# Mutating a minibinder against a Sel1 repeat protein

The target is a Sel1 repeat family protein from Sphingomonadales.

Target sequence: MNPAKAEALYLRALKIREDRRGGLWLPIMWHLALRRHADAMIELADWLSHDNRLDAFGRCADAFSAAGLYRRAFRAGDARAAQHLAMSCFNRNDMAGYRHWLKLGAKAGDPEAVTELSYFETRLPHGAARAIGRARPRQKRDWV

Starting binder, the first baseline: DDDDEDDEELIRALARDALKSFKKAKRLKKKGKISDHDFKIIKMLMIPMISDLIKVNGEEEFISVYREIFVD

Here is the predicted structure of the unmutated complex.
Amino acid sequence: MNPAKAEALYLRALKIREDRRGGLWLPIMWHLALRRHADAMIELADWLSHDNRLDAFGRCADAFSAAGLYRRAFRAGDARAAQHLAMSCFNRNDMAGYRHWLKLGAKAGDPEAVTELSYFETRLPHGAARAIGRARPRQKRDWV
Amino acid sequence: DDDDEDDEELIRALARDALKSFKKAKRLKKKGKISDHDFKIIKMLMIPMISDLIKVNGEEEFISVYREIFVD
């Protein structure tokens, strides 16, 4: 698809949604997402992750779940998409996944991800280390 | 009007994408390449899209897909 035609269709879909008309904005976004339009992927992922569509977030391996669409948008160059995946991990108490997606977003140039990653690294490591400081597994096992 | 013809071509392209996507998802589910959960998510997006397309384009091209999603 011609990039200019794709962008015109994207802007048309946004106007349909903004005007709150019944219409083909979801079909247009799907059409564009199939053709790797990153902003269309984000719009669909946002729609799927709305609270009234429970369990639509899915997994990154799912081709057109919210998680899968955010991951594809991230790979297409939208660094901010990684924040959605990080927040999903955080909400599920998957702190390794949270850290993982913040690192990818930061590496891709998202300044909010840099800030949030720094906050996570300085707050949780210090608190965890202090809590385990007398019982750090390596030091406990080394002395006998 | 010329806009009506452009919209008609667009609507058919949108319908083709929706039908192909659903048929592919169904095939992948049958082969075990996507889970029941993945298929449920695809249907949650497909249902409103197909409903919107039926309202504009009529239901003849979608009736078999519609039956597979909702009835028989």

All structures and outcomes here are computed predictions, untested by experiment.

## I41V

Q: With I41V, would the binder be predicted to hold the target more firmly?

A: No, far less firmly. Ile41, in the binder's second helix, rests against the target's Ala56, Phe64 and Ser65. Valine, one carbon smaller, keeps Phe64 but trades the others for Leu48. On the first helix, binder Asp17 loses its salt bridge to target Arg35, and binder Ser21 its hydrogen bond to target Trp30. The smaller side chain may let the binder settle differently, at a cost that new contacts elsewhere do not repay.

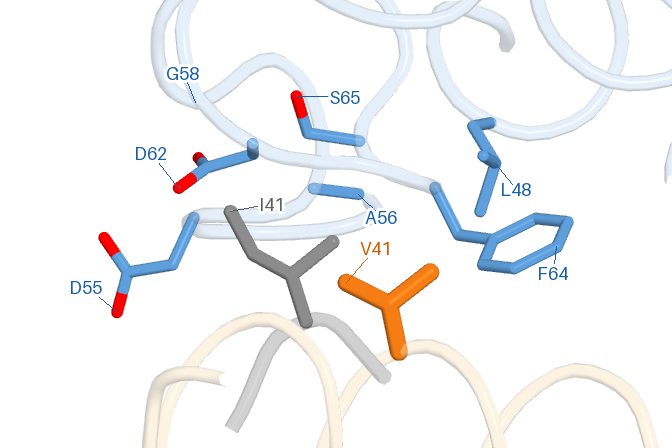
I41V, with the old side chain in gray, the new one in orange, and target residues including Leu48, Ala56, Phe64 and Ser65 in blue. These views use one predicted model apiece and draw its polar contacts as dashes; some don't hold up in repeat predictions, and the text doesn't count them.

## D17Y

Q: Is D17Y predicted to make the binder less effective?

A: Yes, much less effective. Binder Asp17 hydrogen-bonds to the target's His31, touches Leu34 and pairs with the positive Arg35. With tyrosine, no reliable binding arrangement emerges. A bulky neutral ring cannot form that salt bridge, which may be why.

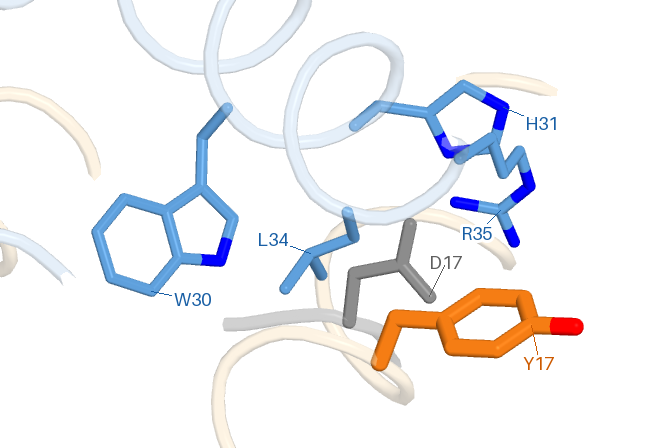
D17Y laid onto the baseline's pose, beside target Trp30, His31, Leu34 and Arg35.

## L53E

Q: How does the L53E mutant stack up against the baseline on predicted binding?

A: Far behind it. Leu53, in the binder's second helix, lies against the target's nonpolar Leu24 and Pro27. The glutamate mutant cannot be placed on the target with confidence. Burying a charge on this greasy patch is probably costly.

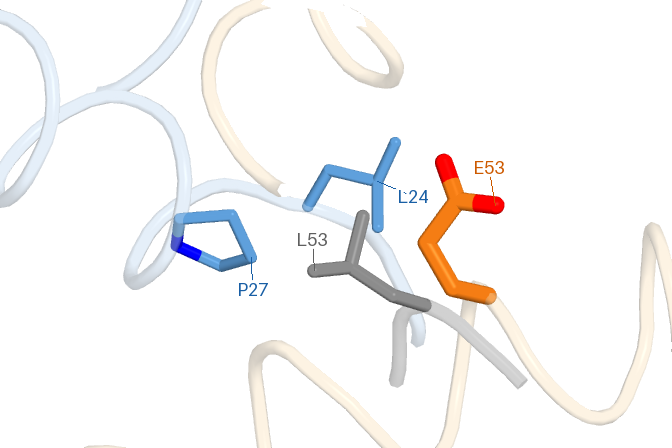
L53E laid onto the baseline's pose, beside target Leu24 and Pro27.

## L14H

Q: Does the L14H mutant outperform the baseline in modelled binding?

A: No, it underperforms badly. Leu14, in the binder's first helix, nestles among the target's Leu24, Pro27, Ile28 and His31. Histidine keeps only Ile28 and picks up Leu9, while binder Ser21 loses its hydrogen bond to target Trp30. A flat, polar ring seems a poor substitute for leucine in this largely hydrophobic spot.

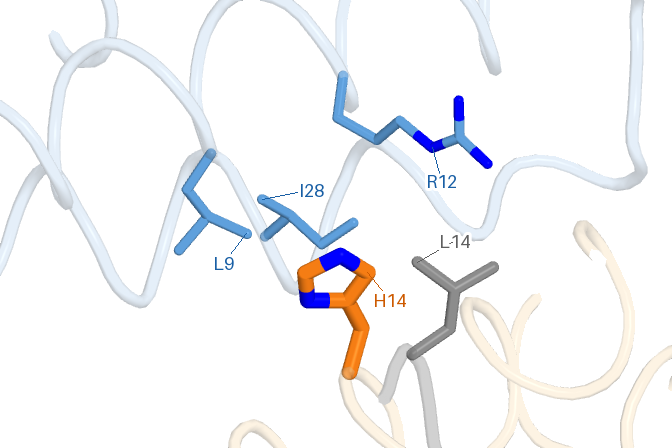
L14H, with the old binder laid onto the new pose, near target Leu9, Arg12 and Ile28.

## L45Q

Q: What is the expected binding outcome of L45Q?

A: Probably greatly diminished binding. Leu45, in the binder's second helix, leans on the target's Trp30 and Trp47. Glutamine leaves those rings, touching target Leu48 and hydrogen-bonding to the backbone of Phe64. The new bond apparently cannot replace hydrophobic contact with the tryptophans.

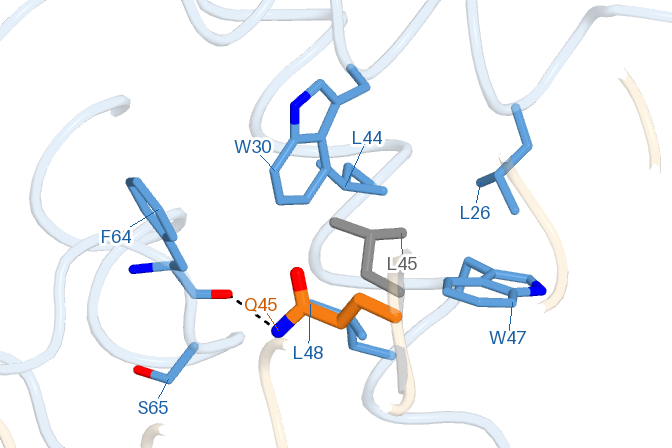
L45Q among target residues including Trp30, Trp47, Leu48 and Phe64.

## L53Y

Q: Would L53Y give the binder a firmer predicted grip?

A: No, a far weaker one. Binder Leu53's fit against target Leu24 and Pro27 gives way to an uncertain placement, as it does with glutamate. Tyrosine is uncharged, so this position probably cares about size and shape as well as charge.

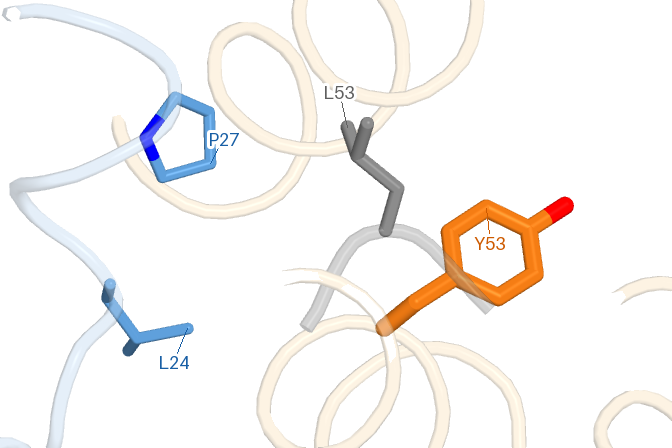
L53Y beside target Leu24 and Pro27.

## M49I

Q: Does M49I make the binder less effective in the predictions?

A: No, more effective, and this mutant becomes the baseline. From the binder's second helix, methionine and isoleucine both contact the target's Leu26, Pro27 and Trp30. The branched, less flexible isoleucine may fit this hydrophobic surface while giving up less freedom of movement. A salt bridge also appears between binder Lys40 and target Asp55, though its contribution is unclear.

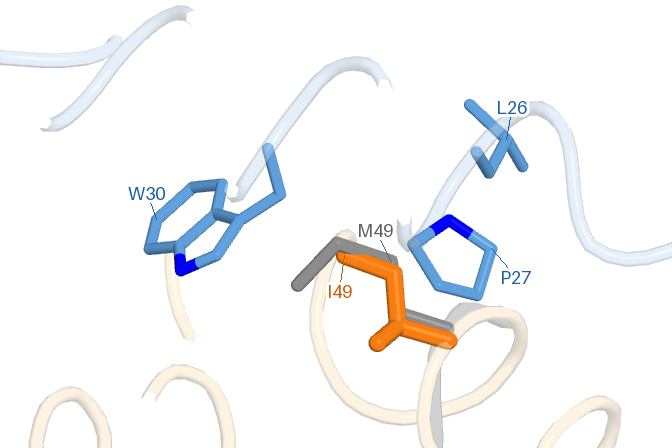
M49I beside target Leu26, Pro27 and Trp30.

## L14T

Q: Where does L14T stand against the new baseline on computed binding?

A: Far behind, with no dependable model of the complex. Threonine is shorter and more polar than binder Leu14, and probably cannot span the target's Leu24, Pro27, Ile28 and His31. Together with the histidine result, this suggests that both reach and hydrophobicity matter here.

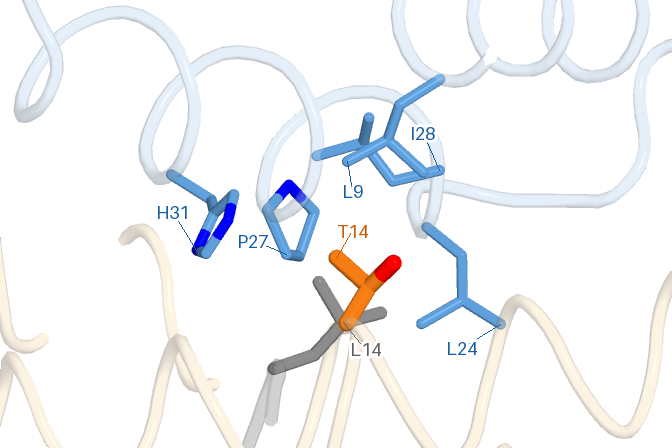
L14T with target Leu9, Leu24, Pro27, Ile28 and His31.

## D17Q

Q: Is the D17Q mutant predicted to outperform the baseline?

A: No, it falls far short. Binder Asp17's contacts with target His31, Leu34 and Arg35 give way to an unresolved binding mode. Glutamine can still form hydrogen bonds, but like tyrosine it is neutral and longer than aspartate. The site may need the negative charge, the short reach or both.

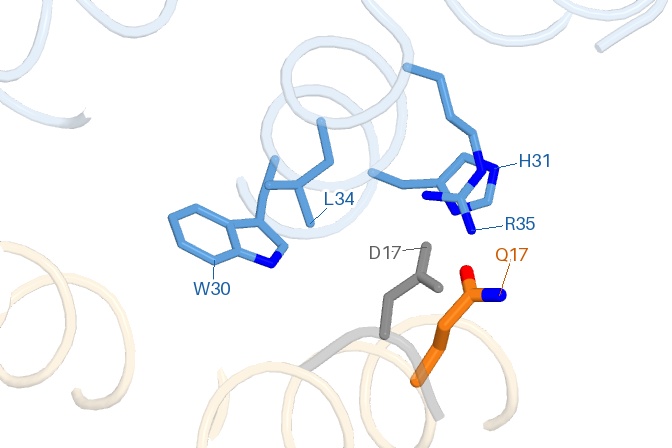
D17Q near target Trp30, His31, Leu34 and Arg35.

## M46I

Q: What is M46I expected to do to binding?

A: Probably weaken it sharply. Met46, in the binder's second helix, touches target Trp30, and so does isoleucine. However, binder Ser21 loses its hydrogen bond to that tryptophan, and binder Asp17 loses contact with target Leu34. Branching near the backbone may disturb how the helices sit around Trp30, even though the same swap helps at position 49.

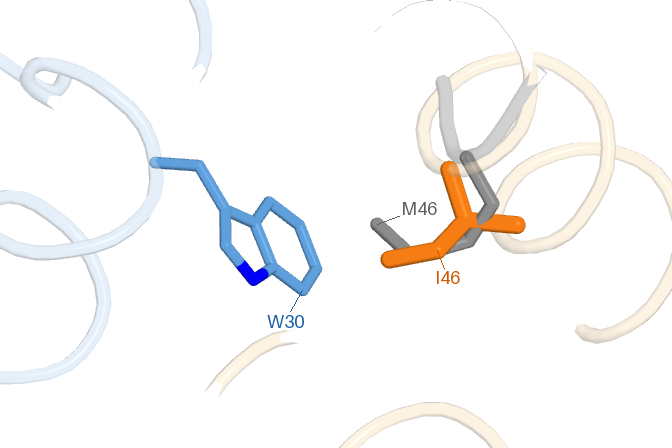
M46I beside target Trp30.

## I41M

Q: With I41M, would the modelled binder hold on more firmly?

A: No, much less firmly. In the current baseline, binder Ile41 meets the target's Leu48, Phe64 and Ser65. Methionine keeps Ser65 and reaches Ala56, but gives up the large hydrophobic partners. Since valine also does poorly, isoleucine's particular shape seems to matter.

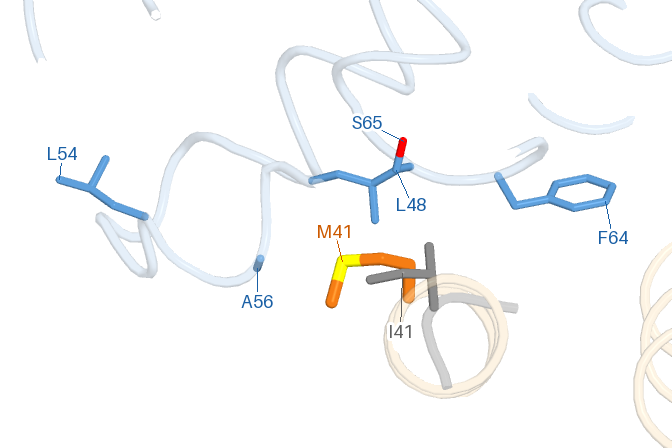
I41M among target Leu48, Leu54, Ala56, Phe64 and Ser65.

## D3Q

Q: Is D3Q expected to leave the binder less effective?

A: No, about equally effective, and the baseline stays. Asp3, near the start of the binder's first helix, has no lasting target contact, and glutamine only grazes target Arg12. Binder His37 gains contact with target Asp55 as binder Lys40 loses its salt bridge there, hinting that this bridge is dispensable.

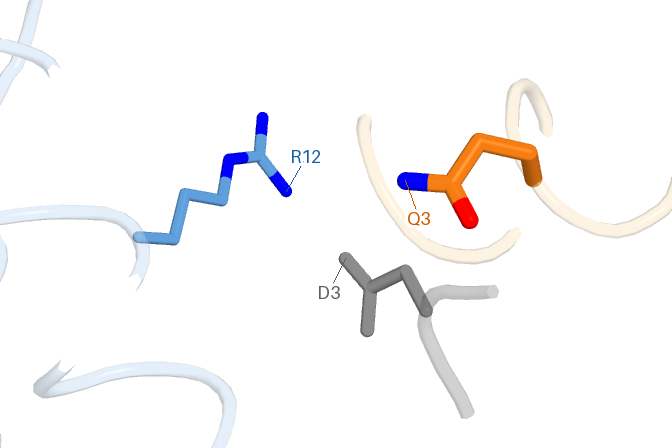
D3Q, with the old binder laid onto the new pose, near target Arg12.

## H37N

Q: How does the H37N mutant compare with the baseline on predicted binding?

A: Roughly level, so it is not kept. His37, in the binder's second helix, brushes the target's loop residues Gly58 and Asp62, and asparagine sits just as lightly against Asp55 and Asp62. Such glancing contacts probably contribute little either way.

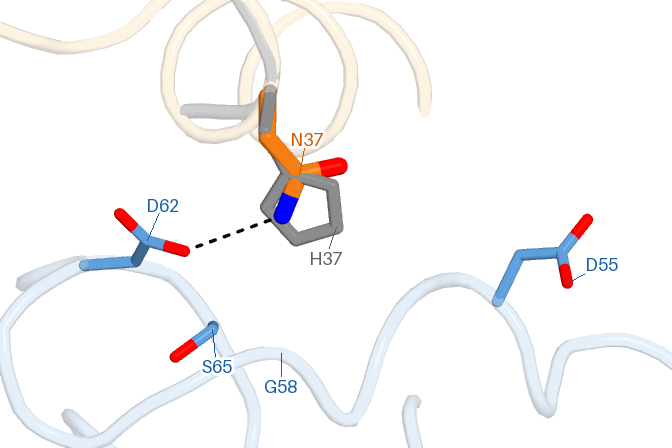
H37N near target Asp55, Gly58, Asp62 and Ser65.

## P48Q

Q: Does the P48Q mutant beat the baseline in computed binding?

A: Yes, it does, and P48Q joins M49I in the baseline. Glutamine contacts the target's Leu26 and Trp47, as proline does. Elsewhere, binder Asp38, Leu45 and Val56 gain contacts with target Phe64, Leu26 and Gly23 respectively, while the Lys40 salt bridge goes. Proline lacks the backbone NH that normally helps hold a helix together, so replacing it may let the binder's second helix lie better along the target.

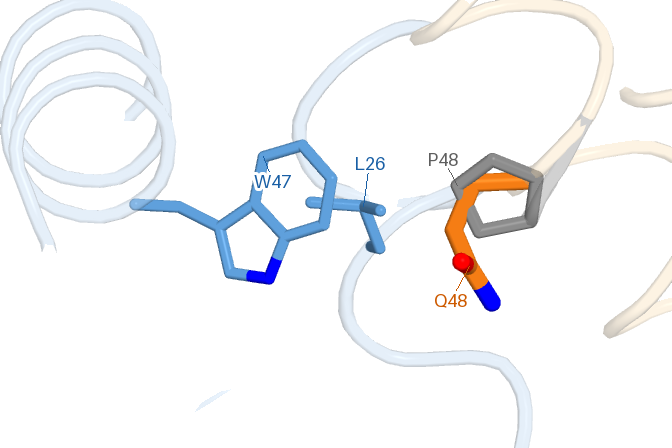
P48Q beside target Leu26 and Trp47.

## S21T

Q: What binding outcome is expected from S21T?

A: Probably unchanged binding, so serine stays. At position 21 of the binder's first helix, both residues touch target Trp30 and hydrogen-bond to it. Threonine preserves the hydroxyl, and its extra methyl group appears to make little difference.

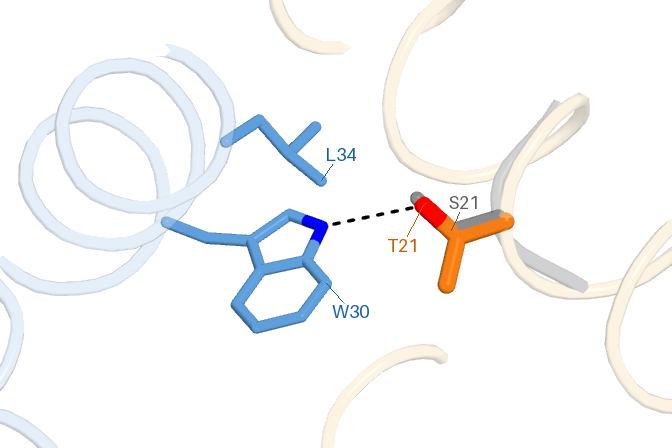
S21T beside target Trp30 and Leu34.

## I11Y

Q: Would I11Y tighten the binder's predicted hold?

A: No, it holds about as firmly as before, and the mutation is not kept. Ile11, in the binder's first helix, rests on target Leu24, as does tyrosine. There seems to be room for the ring but no new partner for it.

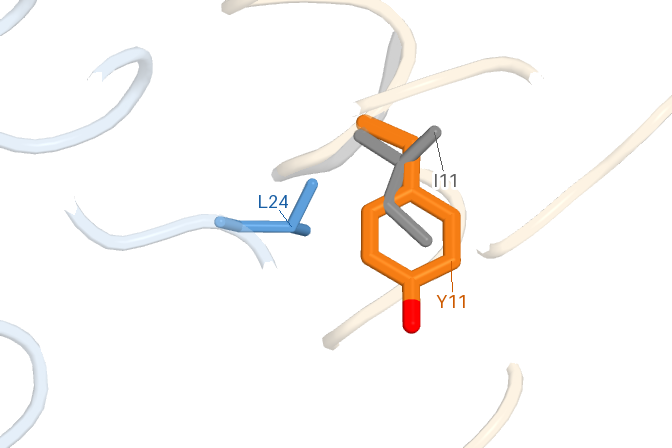
I11Y beside target Leu24.

## The final design: M49I+P48Q

The best design carries M49I+P48Q and is predicted to bind better than the start, with a confidently modelled interface.

Final sequence: DDDDEDDEELIRALARDALKSFKKAKRLKKKGKISDHDFKIIKMLMIQIISDLIKVNGEEEFISVYREIFVD

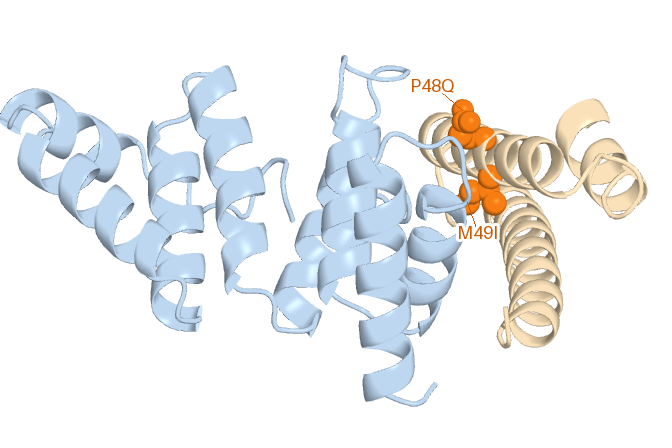
The final complex, with the target in pale blue, the binder in pale orange, and the M49I+P48Q side chains as orange spheres.

## What this target wants from a binder

The predictions favor closely fitted aliphatic side chains over the target's hydrophobic face. Binder Leu14 and Leu53 cover the area around target Leu24, binder Leu45 and Ile49 meet target Leu26 and Trp30, and binder Ile41 sits by target Leu48. Methionine is preferred to isoleucine at binder position 46, and helix-friendly glutamine to proline at 48.

They also favor a short acidic residue at binder position 17, facing target His31 and Arg35. At 21, either serine or threonine supplies a hydrogen bond to target Trp30. Binder positions 3, 11 and 37 tolerate the mutations tried.

The changes to avoid are polar or charged replacements for the binder's leucines at 14, 45 and 53, larger neutral residues at 17, and valine or methionine at 41. Even among hydrophobic residues, shape appears to matter as much as greasiness.